Reading a nanobody interface on a head-to-tail stopper

The surface this nanobody covers on its target, a head-to-tail stopper from Actinomycetes, is assembled from a short helix near the N-terminus, neighbouring strands and a loop near the C-terminus. It offers exposed tryptophans and leucines, bordered by lysine and arginine. All structures and binding outcomes here are computed, and none has been measured.

Target sequence: MTEPLPGWCTPHSVTVEMHEGAGAYGDTYSAPVALACWRKETRQLVRDKNGDEVVSEAQLRLRPDEEGRDVEALFVPDSRVTLDSGRITYVIGAGRRDGLGFWDHVEVTLQ

Starting nanobody: QVQLQESGGGLVQAGGSLRLSCAASGNIDDLYLLGWYRQAPGKEREFVAAINNEGRTAYADSVKGRFTISRDNAKNTVYLQMNSLKPEDTAVYYCASIFDGYWGQGTQVTVSS

In silico complex, binder last:
């Protein structure tokens, strides 16, 4: 049985609004969801959903489950993320990282 | 990229002590949560202990009270003090950067009866 990350491993917070699609007046987003996370602000080359190399300026690590919700599913590409600084950014990609059966987590790459 | 190099393994009698070291280098943000795992022959790799950059720790139940994890942030080095060793502690011990999934190559600890 996998244990959730301890609270001291997720001292930061973000708000995510899942990208739902594009409409006539711009993109549409879900209601915001606040999540505890660990935020790293580092420039990394990553691959986007199309396989192109892009620069990520911030990355998140989060618990994979929040009240029964699949956290990874909230971070589809182009979802809107508000950092605890107030800065708004967008999801490049998300994936699970294996904590060797102990502290599995989700990694999210942000613009 | 993170590089992790373990040292301090060896052969010790039951009841003895060893101190493992893990020298870490690379992107400092990848060194937030460091720890030790171990793998005995024929078994899956298992969690032993973890420490964050502020000194907060967690331990597997099987090692609580016998093992102590510590770190020296100035040297980017993590230590595992192993006391009251038992034959069941025989394993290859791996240092890990837990959030980013980086591993060292491991150091053998063998505890004889």

Numbering runs sequentially along each chain and follows no antibody scheme. The residues being changed are always the binder's, and the partners they touch are the target's. Each mutant is made from, and compared with, the best design so far, called the parent.

The first mutant carries D29R, Y32V and L33I, all in CDR1. Asp29 lies against Lys40, Tyr32 hydrogen-bonds to the Trp8 backbone and touches Trp38, and Leu33 contacts Trp8, Cys9 and Trp103. The mutant is predicted to bind worse. It has no reliable pose; losing a ring and putting positive charge near a lysine are both plausible causes.

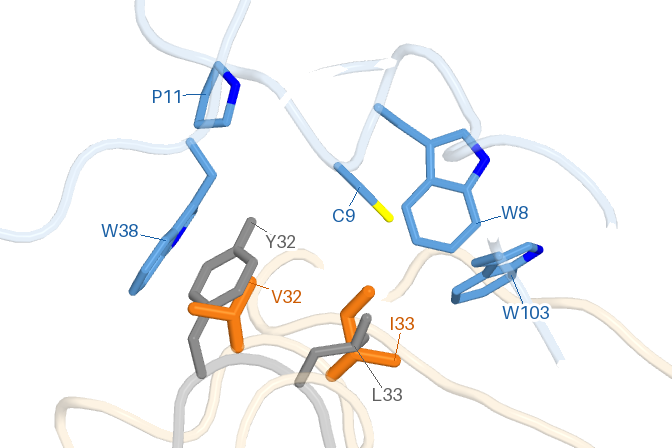
L33I and Y32V near target Trp8, Cys9, Trp38 and Trp103, with old side chains gray, new ones orange and target residues blue. Here and below, any dashes link polar atoms that lie close in one sampled model; the description keeps to bonds found in a majority of the models.

Next come N52L and R56K in CDR2, with F99Y and D100G in CDR3. Asn52 and Arg56 rest on Trp8. Phe99 sits among Leu5, Trp38, Arg61 and His105, with a backbone hydrogen bond to Arg61, and Asp100 forms salt bridges with Lys40 and Arg61. By the score, this combination is inferior. Its placement is uncertain, and no single change can be blamed.

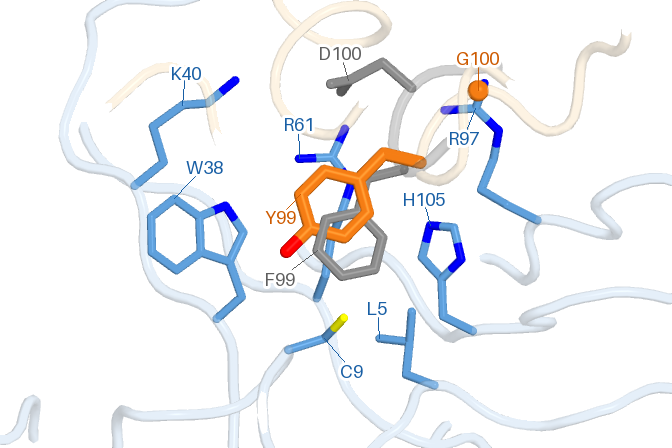
F99Y and D100G beside target Trp38, Lys40 and Arg61.

F99Y now joins D29E and D100E, which lengthen the acids facing Lys40 and, for Asp100, Arg61. The result is predicted to bind better and becomes the parent. Tyr99 keeps the phenylalanine's contacts and adds a hydrogen bond to the Cys9 backbone. Glu29 has no lasting partner, Glu100 only grazes its basic neighbours, and the binder's Asp30 loses its salt bridge to Lys40. The new hydrogen bond may outweigh these losses, though it is not tested alone.

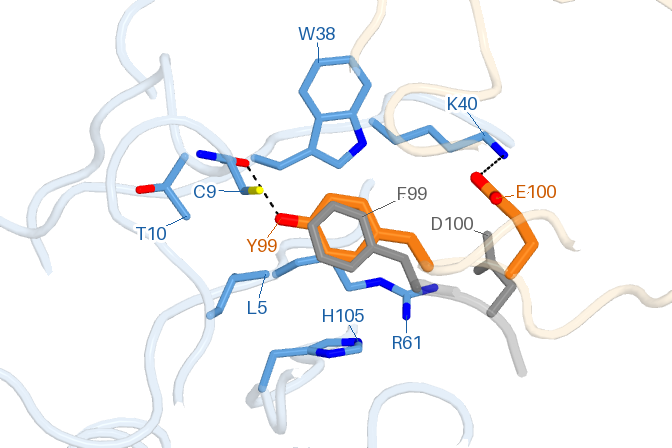
F99Y and D100E with target Cys9, Trp38, Lys40 and Arg61.

Y32I replaces the tyrosine that bonds to the Trp8 backbone and lies against Cys9 and Trp38. Predicted binding is far worse. No convincing pose emerges, which suggests that a branched aliphatic side chain cannot cover this patch as the flat ring does.

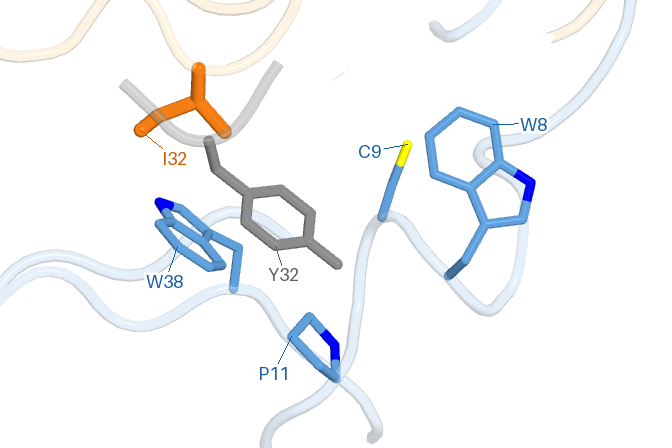
Y32I near target Trp8, Cys9, Pro11 and Trp38.

Another mutant combines Y32V with N52Y and A58M in CDR2 and G101F in CDR3. Besides Tyr32, this alters Asn52 on Trp8, Ala58 on Trp8 and Trp103, and Gly101 at the edge of Leu100. It is far inferior by the score. With no dependable pose, the missing ring and the added bulk both remain suspects.

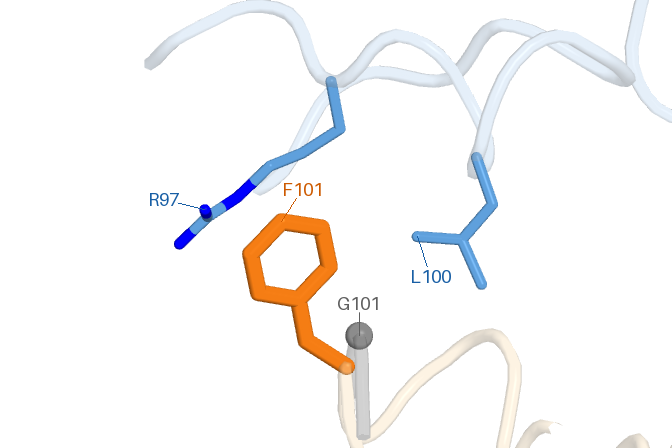
G101F, overlaid on the parent's pose, near target Arg97 and Leu100.

Y32F, A58R and Y99L together remove the tyrosines that bond to the Trp8 and Cys9 backbones and enlarge the alanine beside Trp8 and Trp103. This mutant is predicted to bind worse. The complex is too uncertain for its contacts to explain why.

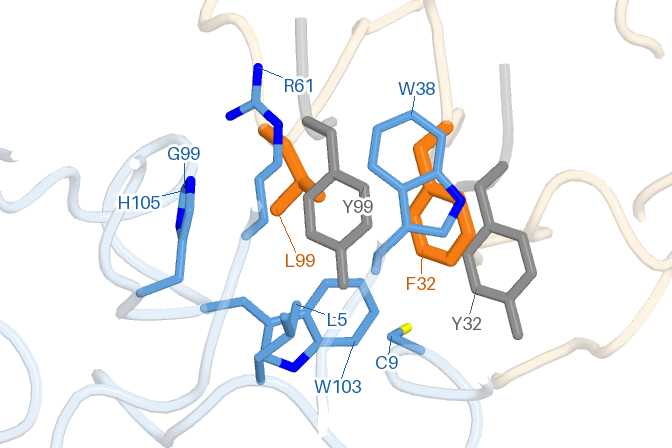
Y99L and Y32F among target Leu5, Cys9, Trp38 and Arg61.

Y99L is then made alone, at the residue spanning Leu5, Cys9, Trp38, Arg61 and His105. The score marks it as inferior. Leu99 holds on only to Arg61, keeping the backbone hydrogen bond, and the binder's Ala58 slips off Trp103. In this parent, leucine apparently fills the site less well than tyrosine.

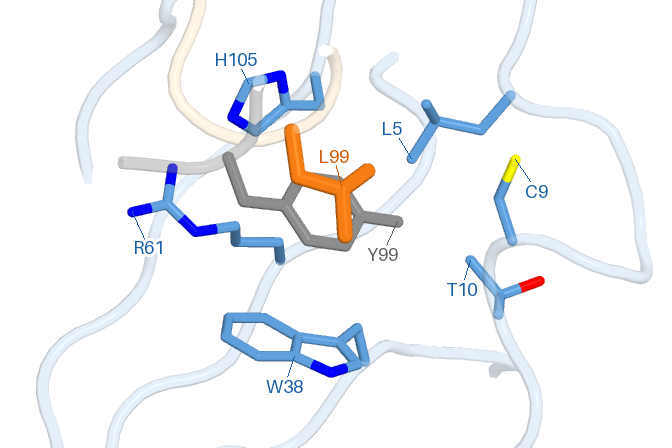
Y99L with target Leu5, Cys9, Trp38, Arg61 and His105.

Y32D, A50P and S97G alter Tyr32 at the short helix, CDR2's Ala50 against Trp103, and CDR3's Ser97, which just reaches Leu100. The prediction is for far worse binding. No trustworthy pose is found. Aspartate probably suits the nonpolar patch poorly, while proline and glycine could disturb the binder's own backbone.

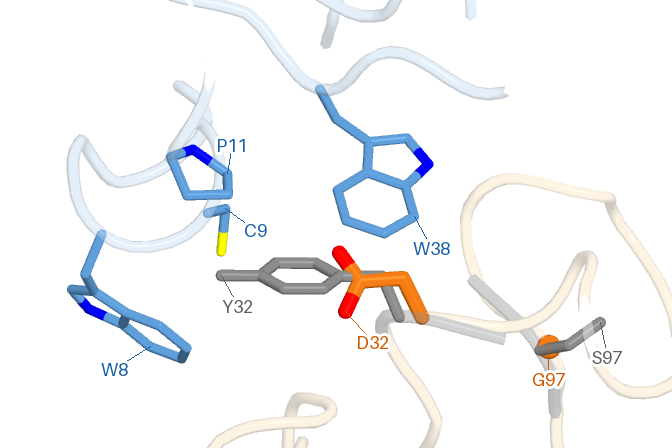
Y32D and S97G, overlaid on the parent's pose, with target Trp8, Cys9 and Trp38.

R56P and T57P put prolines into CDR2, where Arg56 rests on Trp8 and Thr57 skims it, while Y99W enlarges the ring between Leu5 and Trp38. The mutant is inferior by the score. Pro56 hardly reaches Trp8 and Pro57 has no stable contact. Trp99 touches Leu5, Cys9, Arg61 and His105 but loses Trp38 and the hydrogen bond to Cys9. These losses seem to outweigh gains elsewhere, including a restored salt bridge from binder Asp30 to Lys40.

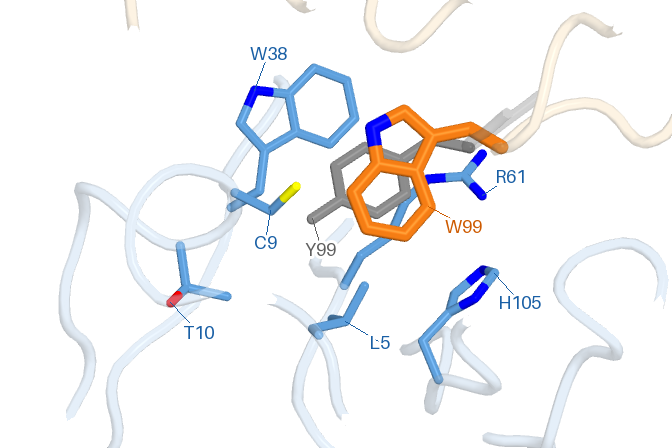
Y99W among target Leu5, Cys9, Trp38, Arg61 and His105.

T57I changes only the threonine that skims Trp8. Predicted binding is about the same, and the parent stays. Isoleucine is just as peripheral, so its extra nonpolar surface probably goes unused.

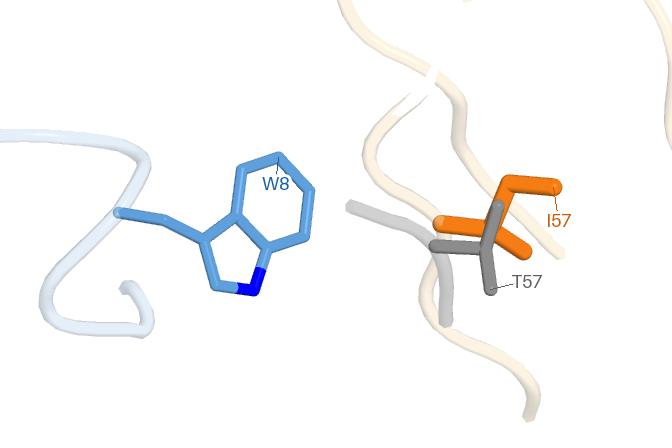
T57I beside target Trp8.

Y32W, A50S, R56K and G101D come as a set. The old residues meet the helix and Trp38 (Tyr32), Trp103 (Ala50), Trp8 (Arg56) and, faintly, Leu100 (Gly101). The set is predicted to bind far worse. There is no reliable pose, but tryptophan may be too large here, and serine and aspartate bring polarity to nonpolar partners.

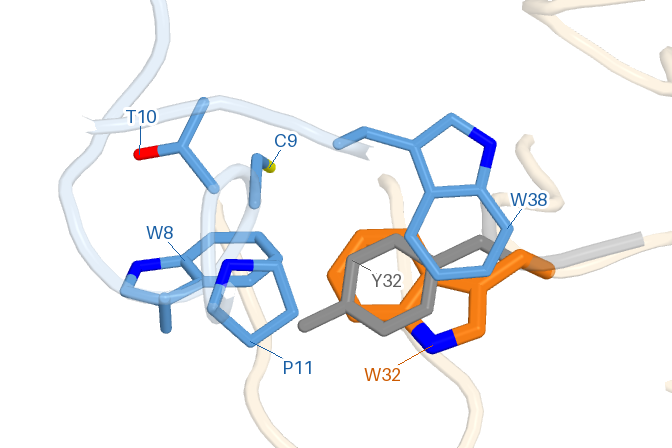
Y32W near target Trp8, Cys9, Pro11 and Trp38.

Y32W appears again with N52Y, T57Q and A58R, all at positions that touch or skim Trp8. By the score the mutant is far inferior. Its pose is unresolved; larger rings crowding around Trp8 are one possible reason.

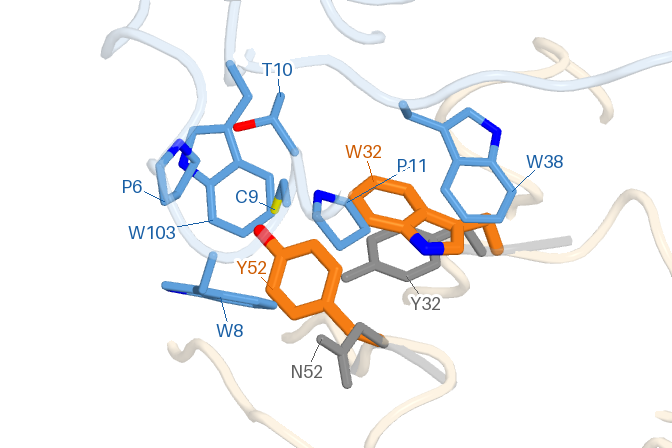
Y32W and N52Y, overlaid on the parent's pose, around target Trp8, Cys9 and Trp38.

I28S changes a CDR1 isoleucine that has no consistent contact with the target. The mutant is predicted to bind far better and takes over as parent. Ser28 makes no lasting contact either, but its neighbours do. Glu29 now lies against Lys40 and hydrogen-bonds to the Glu41 backbone, and Asp30 regains its salt bridge to Lys40. The small polar residue probably lets the loop settle so that its acids reach the target.

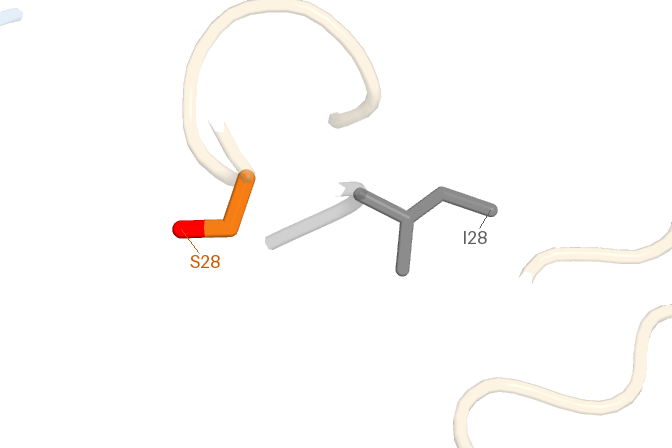
I28S, with no target residue close enough to be drawn.

Y32F, A58R and Y99L return, now with E100S. In this parent Tyr32 touches Trp8, Cys9, Pro11 and Trp38, Ala58 touches Trp103, Tyr99 keeps its broad site, and Glu100 forms salt bridges with Lys40 and Arg61. The mutant is far superior by the score, and all four changes are carried forward.

Arg58 forms a salt bridge with Glu3 and lies along Trp8, Phe102 and Trp103, a good setting for a long side chain with a charged tip. Phe32 covers Cys9 and Pro11, Leu99 meets Cys9, Trp38 and Arg61, and Ser100 touches Trp38. The binder's Glu29 trades its bond to Glu41 for a backbone hydrogen bond to Trp38. The same changes lost ground when Ser28 and Ser100 were absent, so their value appears to depend on context.

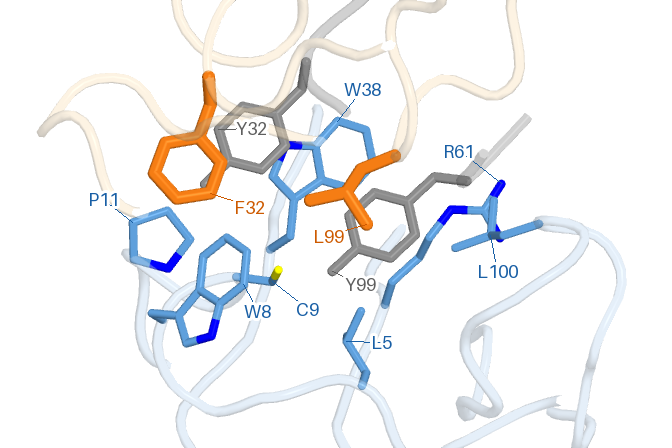
Y99L and Y32F with target Cys9, Pro11, Trp38 and Arg61.

T57K places a positive charge where threonine brushes Trp8. The score is essentially unchanged, and the parent is retained. Lys57 remains marginal, and the binder's Leu99 loses touch with Cys9 at no evident cost.

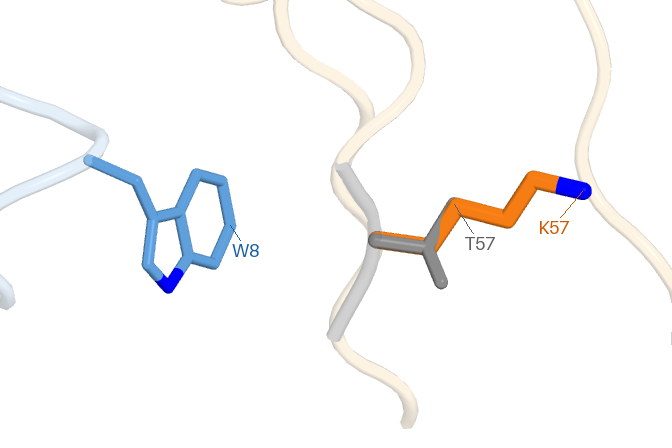
T57K beside target Trp8.

T57L tries leucine at the same fringe of Trp8. It is predicted to bind about as well as the parent, which stays. The contact is still faint, so this position probably contributes little.

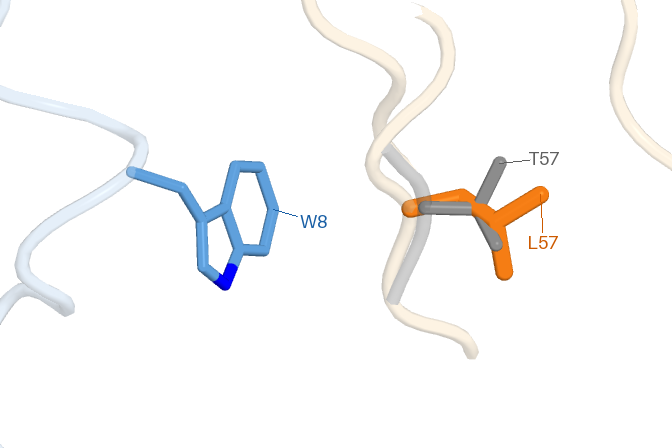
T57L beside target Trp8.

L99D puts an acid in place of the leucine that contacts Cys9, Trp38 and Arg61. Binding is predicted to be far worse. No credible pose remains. Despite the nearby arginine, the site seems to need nonpolar bulk, and burying a carboxylate is costly.

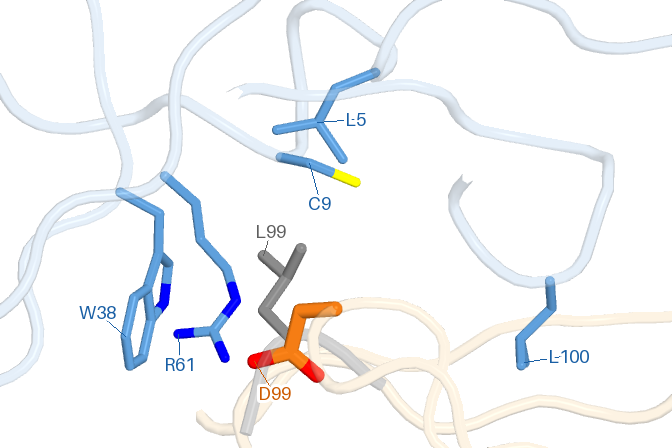
L99D near target Cys9, Trp38 and Arg61.

E29D is combined with N53T, R56N and R58A in CDR2. Glu29 touches Trp38 and Lys40, Asn53 has no regular partner, Arg56 rests on Trp8, and Arg58 reaches Glu3 and the aromatic cluster. This mutant is inferior by the score. Asp29 keeps the backbone bond to Trp38 and gains a hydrogen bond to His12 but leaves Lys40, while Asn56 stays on Trp8. Ala58 gives up Glu3 and Phe102, a likely part of the cost, and the binder's CDR3 loses contacts with Trp103 and Cys9.

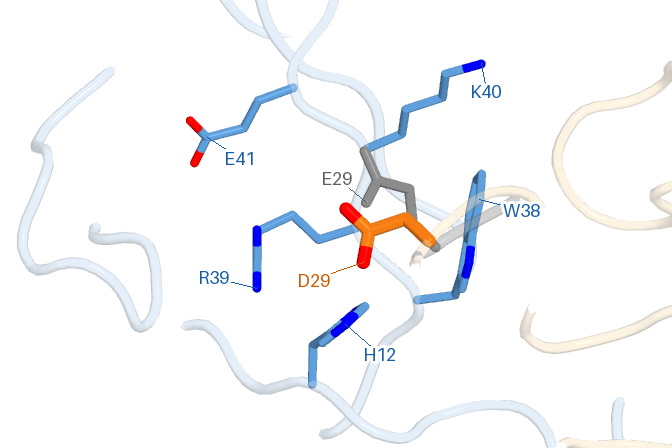
E29D near target His12, Trp38 and Lys40.

D30E, F32Y and L99M alter the aspartate paired with Lys40, the ring on Cys9 and Pro11, and the leucine against Cys9, Trp38 and Arg61. Predicted binding is worse. Tyr32 recovers the hydrogen bond to Trp8, and Met99 exchanges Cys9 for Leu5. Glu30 finds no stable partner, Glu29 moves from Lys40 to a salt bridge with Arg39, and Ser100 leaves Trp38. Releasing Lys40 may be the main loss, but the changes are not separated.

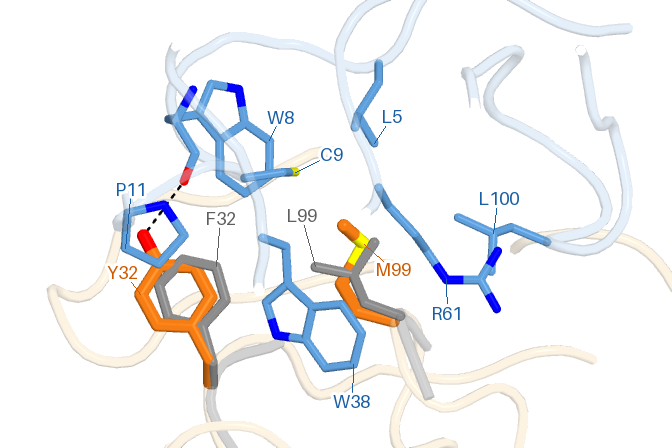
L99M and F32Y among target Leu5, Trp8, Cys9, Pro11 and Trp38.

The best design overall differs from the start by I28S, D29E, Y32F, A58R, F99L and D100S. It is predicted to bind far better than the starting nanobody, with a confidently modelled interface.

Final nanobody: QVQLQESGGGLVQAGGSLRLSCAASGNSEDLFLLGWYRQAPGKEREFVAAINNEGRTRYADSVKGRFTISRDNAKNTVYLQMNSLKPEDTAVYYCASILSGYWGQGTQVTVSS

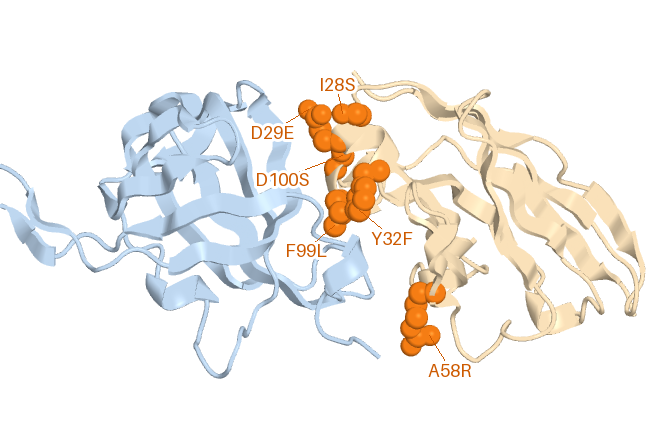
The whole final complex, with the target pale blue, the binder pale orange and the side chains that differ from the start as orange spheres.

For this target, the predictions favor broad nonpolar coverage with charge pairs at the edges. Binder Leu33, Ala50 and Ile98, with framework Tyr37 and Phe47, cover the target's Trp8, Leu100, Phe102 and Trp103, while binder Asn52 and Arg56 flank Trp8. Position 32 suits a phenylalanine or tyrosine ring over the target's Cys9 and Pro11. Position 99 needs nonpolar bulk against the target's Trp38 and Arg61, with leucine working in the design that also carries Ser28 and Ser100.

At the edges, the predictions favor binder Arg58 reaching the target's Glu3, and binder Glu29 and Asp30 facing its Lys40, helped by serine at 28. Position 57 tolerates isoleucine, lysine or leucine without gain. The changes to avoid are an acid at 99 and a non-aromatic residue at 32; tryptophan at 32 and prolines in CDR2 are also suspect, although they appear only alongside other changes.